The surface in question is a largely helical patch, with contributions from a strand and a loop, on an antibiotic biosynthesis monooxygenase from Actinomycetes. It mixes hydrophobic and charged side chains, and a 124-residue nanobody covers it with three loops, CDR1, CDR2 and CDR3.

The target: MLLVCRFATTPDLLARARTALELLTTADGCLGGELGRSVDEPDRWVLTVRFASVDAYRRALSPFPVREHVVPLLSEALADEPATFETLLRAKAGSVEQHESLRA

The starting binder: QVQLQESGGGLVQPGGSLRLSCAASGRINIFAYLGWFRQAPGKGREFVASIIAGIDYTDYTDSVKGRFTISRDNAKNTMYLQMNNLKPEDTATYYCARIPNPSDRRTASNVDHWGQGTQVTVSS

Predicted complex (target, then binder):
Amino acid sequence: MLLVCRFATTPDLLARARTALELLTTADGCLGGELGRSVDEPDRWVLTVRFASVDAYRRALSPFPVREHVVPLLSEALADEPATFETLLRAKAGSVEQHESLRA
Amino acid sequence: QVQLQESGGGLVQPGGSLRLSCAASGRINIFAYLGWFRQAPGKGREFVASIIAGIDYTDYTDSVKGRFTISRDNAKNTMYLQMNNLKPEDTATYYCARIPNPSDRRTASNVDHWGQGTQVTVSS
Repeated sequence: MLLVCRFATTPDLLARARTALELLTTADGCLGGELGRSVDEPDRWVLTVRFASVDAYRRALSPFPVREHVVPLLSEALADEPATFETLLRAKAGSVEQHESLRA
Repeated sequence: QVQLQESGGGLVQPGGSLRLSCAASGRINIFAYLGWFRQAPGKGREFVASIIAGIDYTDYTDSVKGRFTISRDNAKNTMYLQMNNLKPEDTATYYCARIPNPSDRRTASNVDHWGQGTQVTVSS
């Protein structure tokens, strides 16, 4: 499960994203996350968070501190693109793993 | 700028069912907090139900739990309120709403965008 949210620059974005990453990456089944800024468009940012499963994603987003501190940030993401994706392929060091889709 | 438009209200007998729809004119982020409020004559707008689709979170006022179901179809950019086992006390104008801050989601004064409202009348 991949969470991918894009932002325009907003006040305190770096500090808010730090809090979001701390909260989300503490959850079991969170594999990591990053906040990046576009090299070509400095007013554009991306937050990415990876989860082992859909259940791990749902569990990570359910605690009250996450709803209070993370969900408001995510709600400010640009709405013209999807933000959640099934992980179907994962690779490291030239080795590719295929994951079964939950869709029939 | 987003416009919200409710539909599906009407007159029903007690025990009946209605499904309200709230169509949005623009894309709304799946992490946005959306909700339904209602207003009976001579009263303020009260919270009914809310949803954050991106995290499968729903909330209901106690008087509608087990009877009402909020849902969202992100592909159609539409929110729904399924109202079952309707009672005369459910009679009100129902409004869909967008709430910018999930931390204070039950208070009408924190809504930043309202629909026009749709009338639900439950008559014995």

Residues are numbered sequentially along each chain, without an antibody numbering scheme. All structures and outcomes here are computed and would need confirming by experiment. Each round mutates the working design, the best so far.

## Round 1: R27L/R105P

Problem: Is R27L/R105P predicted to retain less affinity than the starting binder?

Solution: No, it is predicted to hold more. Binder Arg27 hydrogen-bonds to the backbone of target Ala79, whereas leucine only grazes Ala79 and Asp80. Binder Arg105 lies near target Arg67, so proline plausibly relieves repulsion, though neither mutation is tested alone. Both are carried forward.

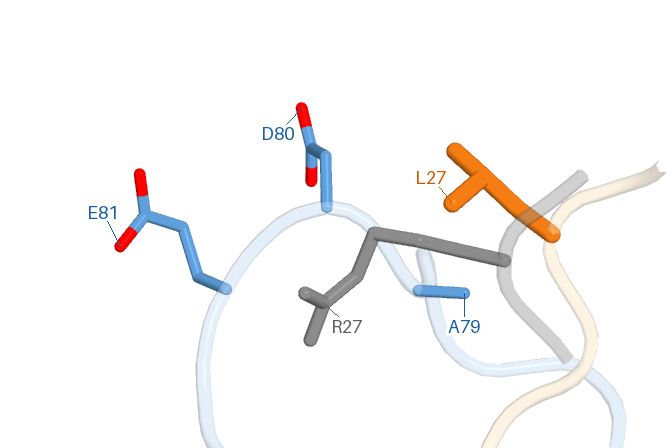
R27L, with the old side chain gray, the new one orange, and target Ala79, Asp80 and Glu81 blue. These views use one predicted model apiece and draw its polar contacts as dashes; the description keeps to bonds found in a majority of the models.

## Round 2: I55E/N101S

Problem: Which better describes I55E/N101S, a stronger predicted binder than the working design or a weaker one?

Solution: A far weaker one, with no reliable modelled pose. Binder Ile55 rests against target Leu61, Arg67 and Val71, while binder Asn101 only brushes target Pro72. Burying a charge in that largely hydrophobic spot is probably costly.

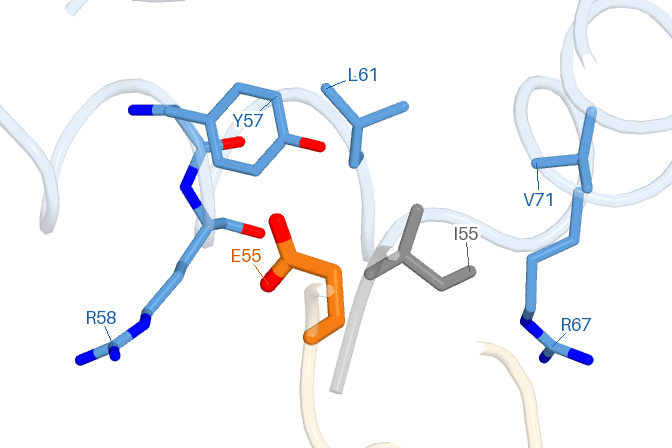
I55E overlaid on the earlier pose, near target Leu61, Arg67 and Val71.

## Round 3: I28W/F31I

Problem: Should I28W/F31I count as a predicted gain of binding?

Solution: No, predicted binding falls sharply, leaving no dependable pose. In CDR1, Ile28 skims target Ala79, while Phe31 nestles among target Leu3, Leu74 and Ser75. Isoleucine may underfill the ring's space, or tryptophan may crowd the loop.

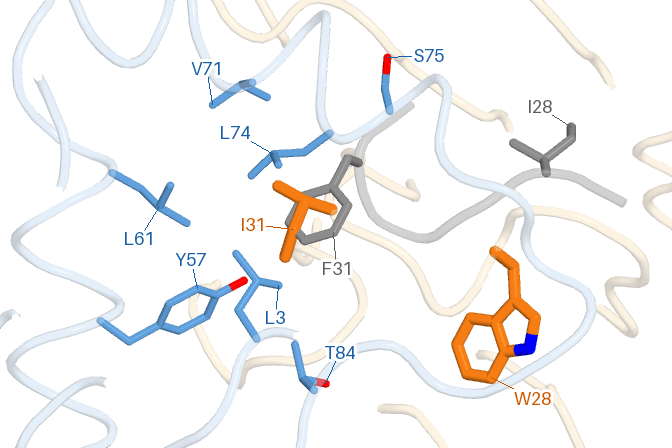
I28W/F31I with target Leu3, Leu74 and Ser75.

## Round 4: I30E/N101R

Problem: Can you tell me whether I30E/N101R improves predicted affinity?

Solution: No, predicted affinity drops steeply, and the binder's placement becomes uncertain. Binder Ile30 and Asn101 only graze target Thr84 and Pro72, respectively, and such light contacts do not explain the loss.

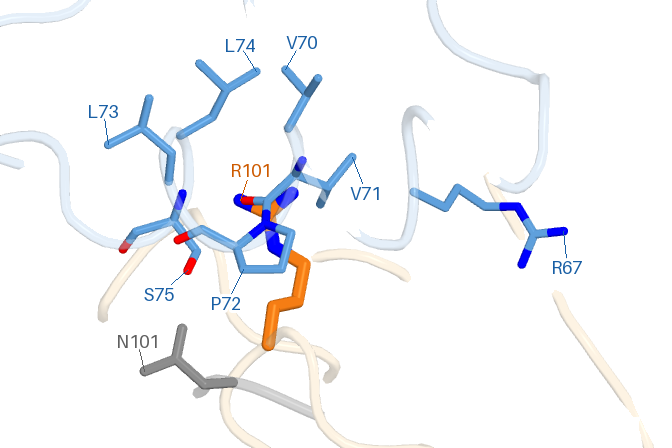
N101R overlaid on the earlier pose, near target Arg67, Val71 and Pro72.

## Round 5: L27I/D56L

Problem: Does L27I/D56L favor predicted binding or disfavor it?

Solution: It disfavors it, by the computed estimate. Binder Ile27 sits more closely against target Ala79, while binder Leu56 replaces aspartate's salt bridge to target Arg58 with simple packing. Leucine may suit this charged spot poorly, but the two effects cannot be separated.

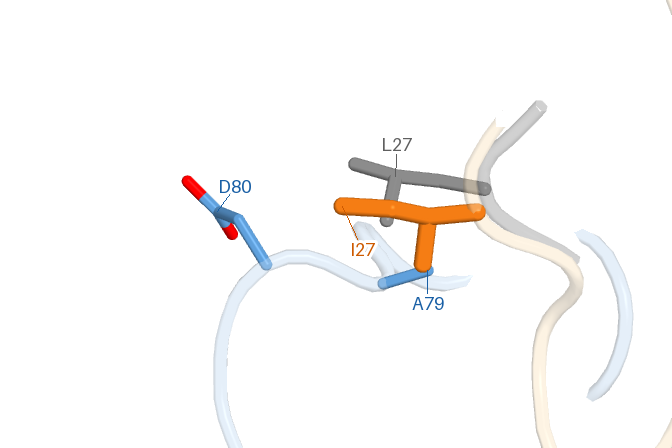
L27I beside target Ala79 and Asp80.

## Round 6: Y57K/N101R

Problem: So if we introduce Y57K/N101R, does predicted binding go down?

Solution: Yes, a long way, and no convincing pose is predicted. Binder Tyr57 lies against target Arg67 and hydrogen-bonds to it; lysine would bring a like charge there. Arginine, replacing binder Asn101 near target Pro72, may add repulsion.

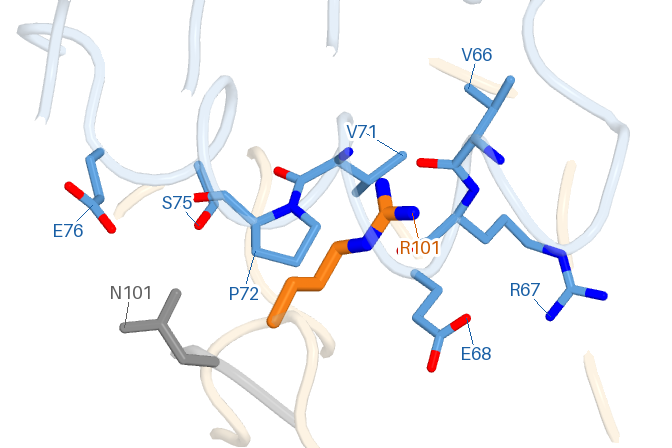
N101R overlaid on the earlier pose, near target Arg67, Glu68 and Pro72.

## Round 7: L27F/I28R

Problem: Is L27F/I28R expected to retain less affinity than the working design?

Solution: Yes, much less is expected, with no trustworthy pose. Binder Leu27 and Ile28 both touch target Ala79 lightly. Larger side chains might disturb CDR1, but the contacts offer no clear cause.

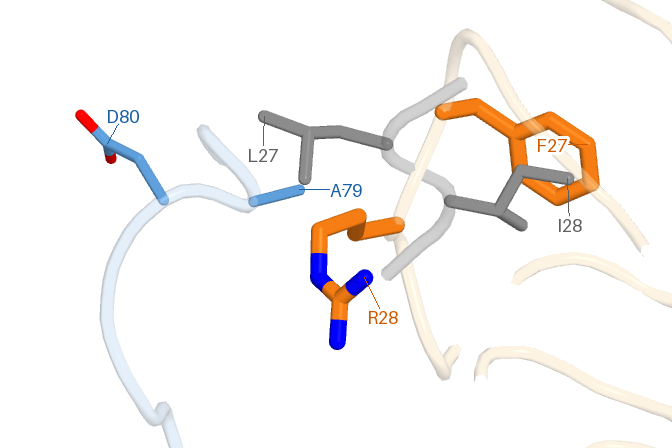
L27F/I28R overlaid on the earlier pose, near target Ala79 and Asp80.

## Round 8: L27R/R106I

Problem: Is L27R/R106I modelled as a stronger binder or a weaker one?

Solution: A much weaker one, lacking a credible modelled pose. Binder position 27 regains the arginine that originally reaches target Ala79, and binder Arg106 has no lasting target contact to lose. The contacts leave this result unexplained.

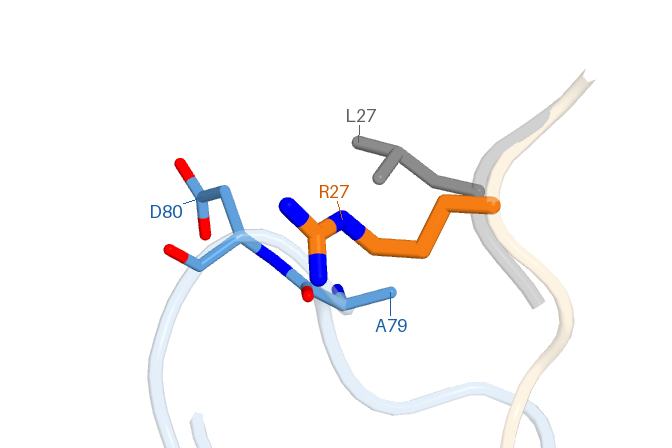
L27R overlaid on the earlier pose, near target Ala79 and Asp80.

## Round 9: I28L/G54L

Problem: Should we consider I28L/G54L a predicted gain of binding?

Solution: No, it is a large predicted loss, with no settled pose. Binder Ile28 is peripheral, but the backbone of binder Gly54 hydrogen-bonds to the target's Tyr57. Adding a side chain there may block that close approach or strain CDR2.

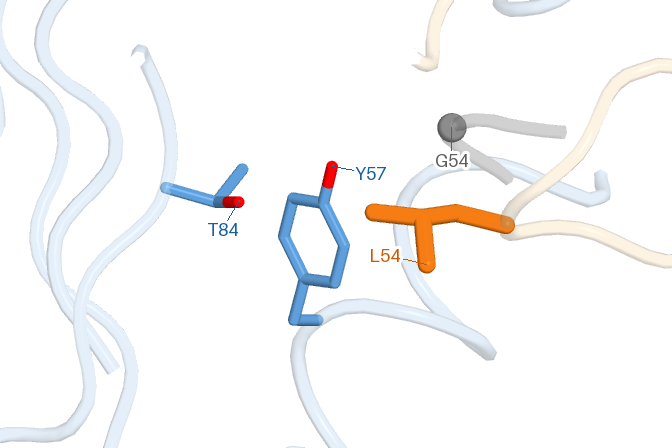
G54L with target Tyr57 and Thr84.

## Round 10: Y33E/I52L

Problem: Would you say that Y33E/I52L improves predicted affinity?

Solution: No, predicted affinity plunges, and the pose is unreliable. Binder Ile52 leans on target Val71, where leucine's different branching may fit poorly. Binder Tyr33 has no regular target partner, though a charge there could unsettle neighboring loops.

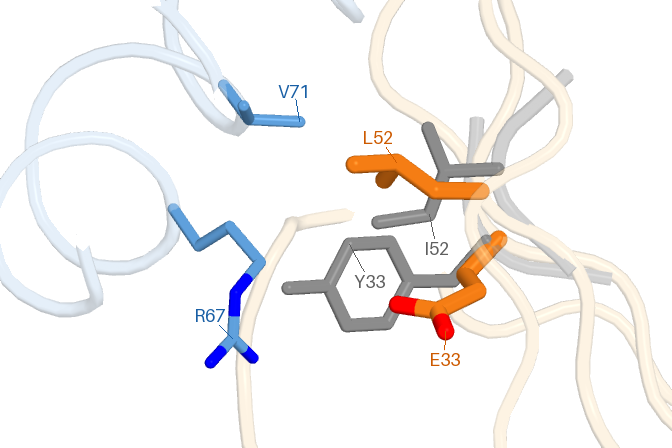
Y33E/I52L overlaid on the earlier pose, near target Arg67 and Val71.

## Round 11: I30L/D56T

Problem: Is I30L/D56T expected to favor binding or disfavor it?

Solution: It is expected to disfavor it strongly, and no clear pose emerges. Threonine cannot keep binder Asp56's salt bridge to target Arg58, and leucine reshapes binder position 30 beside target Thr84. Which matters more is unresolved.

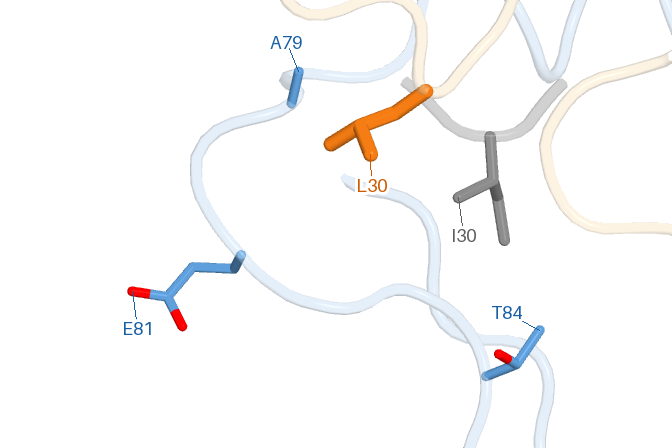
I30L overlaid on the earlier pose, near target Ala79, Glu81 and Thr84.

## Round 12: Y57Q/P100I

Problem: If we introduce Y57Q/P100I, does computed binding go down?

Solution: Yes, it drops greatly, and the computed pose is doubtful. Glutamine removes the ring that binder Tyr57 lays against target Arg67, as lysine does in round 6, suggesting that the ring matters. Replacing binder Pro100, which just brushes target Ser75, may also contribute.

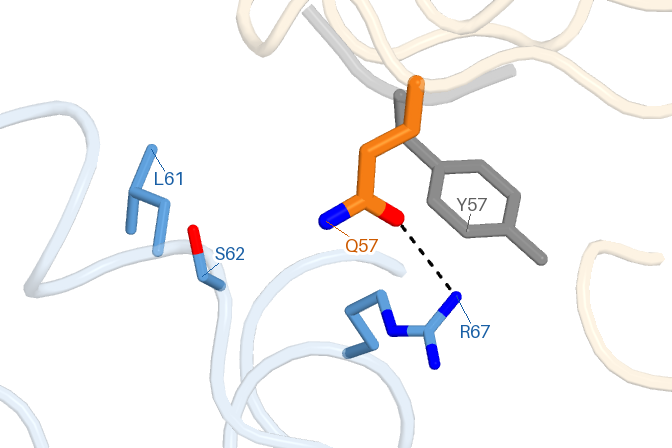
Y57Q with target Leu61, Ser62 and Arg67.

## Round 13: Y33L/D56G

Problem: Does Y33L/D56G retain less predicted affinity than the working design, still R27L/R105P?

Solution: No, it is predicted to hold more. Binder Leu33, like tyrosine, makes no consistent target contact, and Gly56 gives up the salt bridge to target Arg58. Elsewhere, binder Phe31 gains target Cys5 and Ala83, and binder Ser103 meets target Phe64. The bridge appears dispensable; glycine may permit a loop shape that leucine and threonine do not, although Leu33 could be responsible. Both mutations stay.

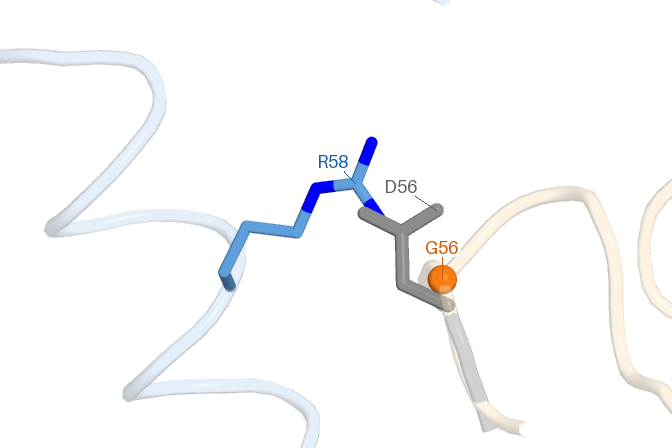
D56G beside target Arg58.

## Round 14: N101D/P102Y

Problem: Which describes N101D/P102Y, a stronger predicted binder or a weaker one?

Solution: A far weaker one, without a dependable predicted pose. In CDR3, Pro102 sits against target Arg67 and Pro72, while Asn101 now has no stable target contact. The new charge, the new ring or their combination could be at fault.

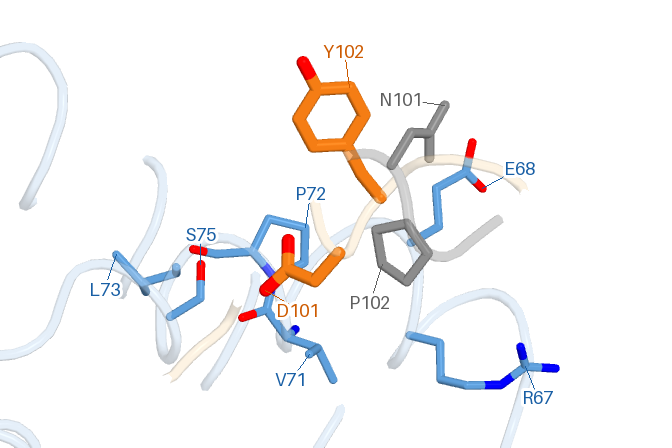
N101D/P102Y overlaid on the earlier pose, near target Arg67, Glu68 and Pro72.

## Round 15: P100A/P102Y

Problem: Should P100A/P102Y be considered a predicted gain of binding?

Solution: Yes, the predicted gain is large. Binder Tyr102 keeps proline's contacts with target Arg67 and Pro72, adds Val71 and hydrogen-bonds to Ser75. Binder Ser103 gains a hydrogen bond to target Glu68 while leaving Phe64, and binder Phe31 loses target Cys5.

Tyrosine's ring and hydroxyl seem suited to this hydrophobic stretch with a polar edge. Yet the same mutation appears in round 14, so context matters: Ala100, without any persistent target contact, may free the loop, or Asp101 may be harmful. Both P100A and P102Y are kept.

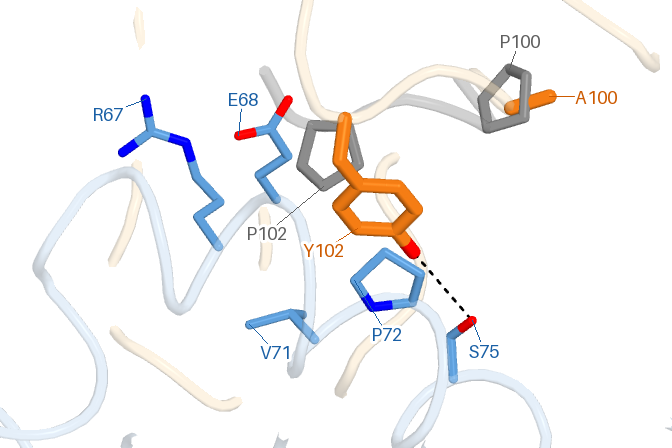
P100A/P102Y with target Arg67, Val71, Pro72 and Ser75.

## Round 16: Y102W/S103A

Problem: Could you tell me whether Y102W/S103A improves predicted affinity?

Solution: No, predicted affinity falls markedly. Binder Trp102 touches target Pro72 and Ser75 but loses Arg67, Val71 and the hydrogen bond. Binder Ala103 still touches target Glu68 but has no hydroxyl to bond with it, and target Arg67 trades binder Ile52 for Ile55. Losing both hydroxyls plausibly contributes.

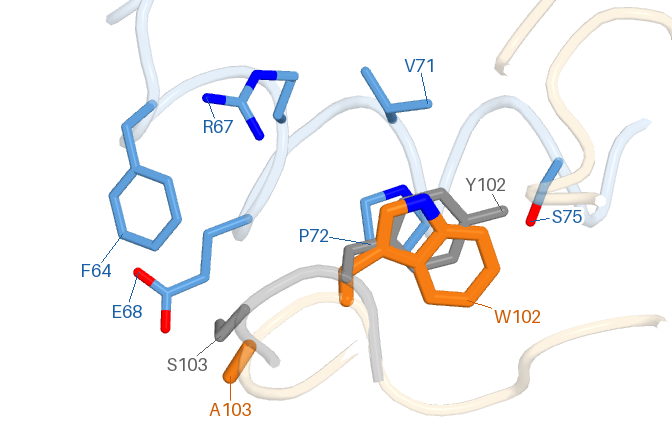
Y102W/S103A with target Arg67, Glu68, Pro72 and Ser75.

## Round 17: F31L/S103A

Problem: Does F31L/S103A favor modelled binding or disfavor it?

Solution: It disfavors it heavily, and no secure pose is modelled. Leucine probably cannot match binder Phe31's reach across target Leu3, Leu74, Ser75 and Ala83, while alanine again removes the hydroxyl facing target Glu68. Either could drive the loss.

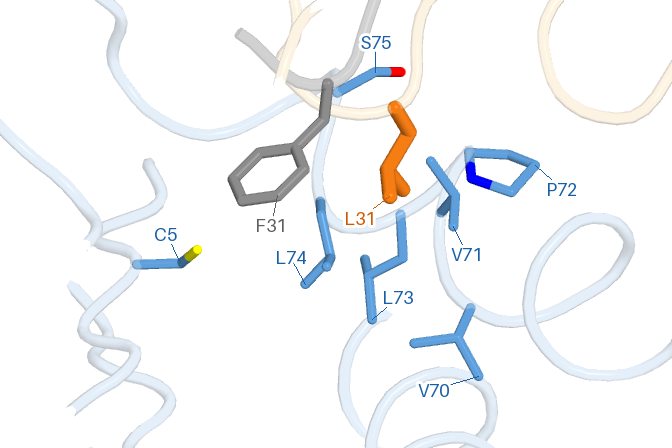
F31L overlaid on the earlier pose, near target Cys5, Leu74 and Ser75.

## What the target wants

The best design overall comes from round 15 and carries R27L/Y33L/D56G/P100A/P102Y/R105P. It is predicted to bind far better than the start, with a confidently modelled interface.

Its sequence: QVQLQESGGGLVQPGGSLRLSCAASGLINIFALLGWFRQAPGKGREFVASIIAGIGYTDYTDSVKGRFTISRDNAKNTMYLQMNNLKPEDTATYYCARIANYSDPRTASNVDHWGQGTQVTVSS

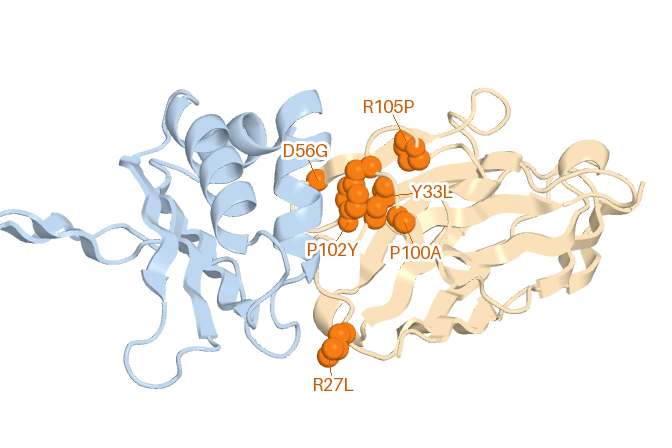
The final complex, with the target pale blue, the binder pale orange and side chains that differ from the start as orange spheres.

The predictions favor two aromatic anchors on the binder: Phe31 against target Leu3 and Leu74, and Tyr102, accompanied by Ala100, across target Val71 and Pro72. In CDR2, they favor hydrophobic Ile52 and Ile55 around target Val71, and Tyr57's ring against target Arg67. Hydrogen bonds complete the fit, from binder Asn29 to the target backbone at Leu74, Ser75 and Ala77, from Gly54's backbone to target Tyr57, from Tyr102 to target Ser75, and from Ser103 to target Glu68. A salt bridge to target Arg58 appears optional.

Because the mutations come in pairs, the cautions are inferences. The predictions lean against positive charge near target Arg67 and, on the binder, against charge at positions 55 and 101, bulk at 54, smaller aliphatic residues at 31, and loss of the hydroxyls at 102 and 103.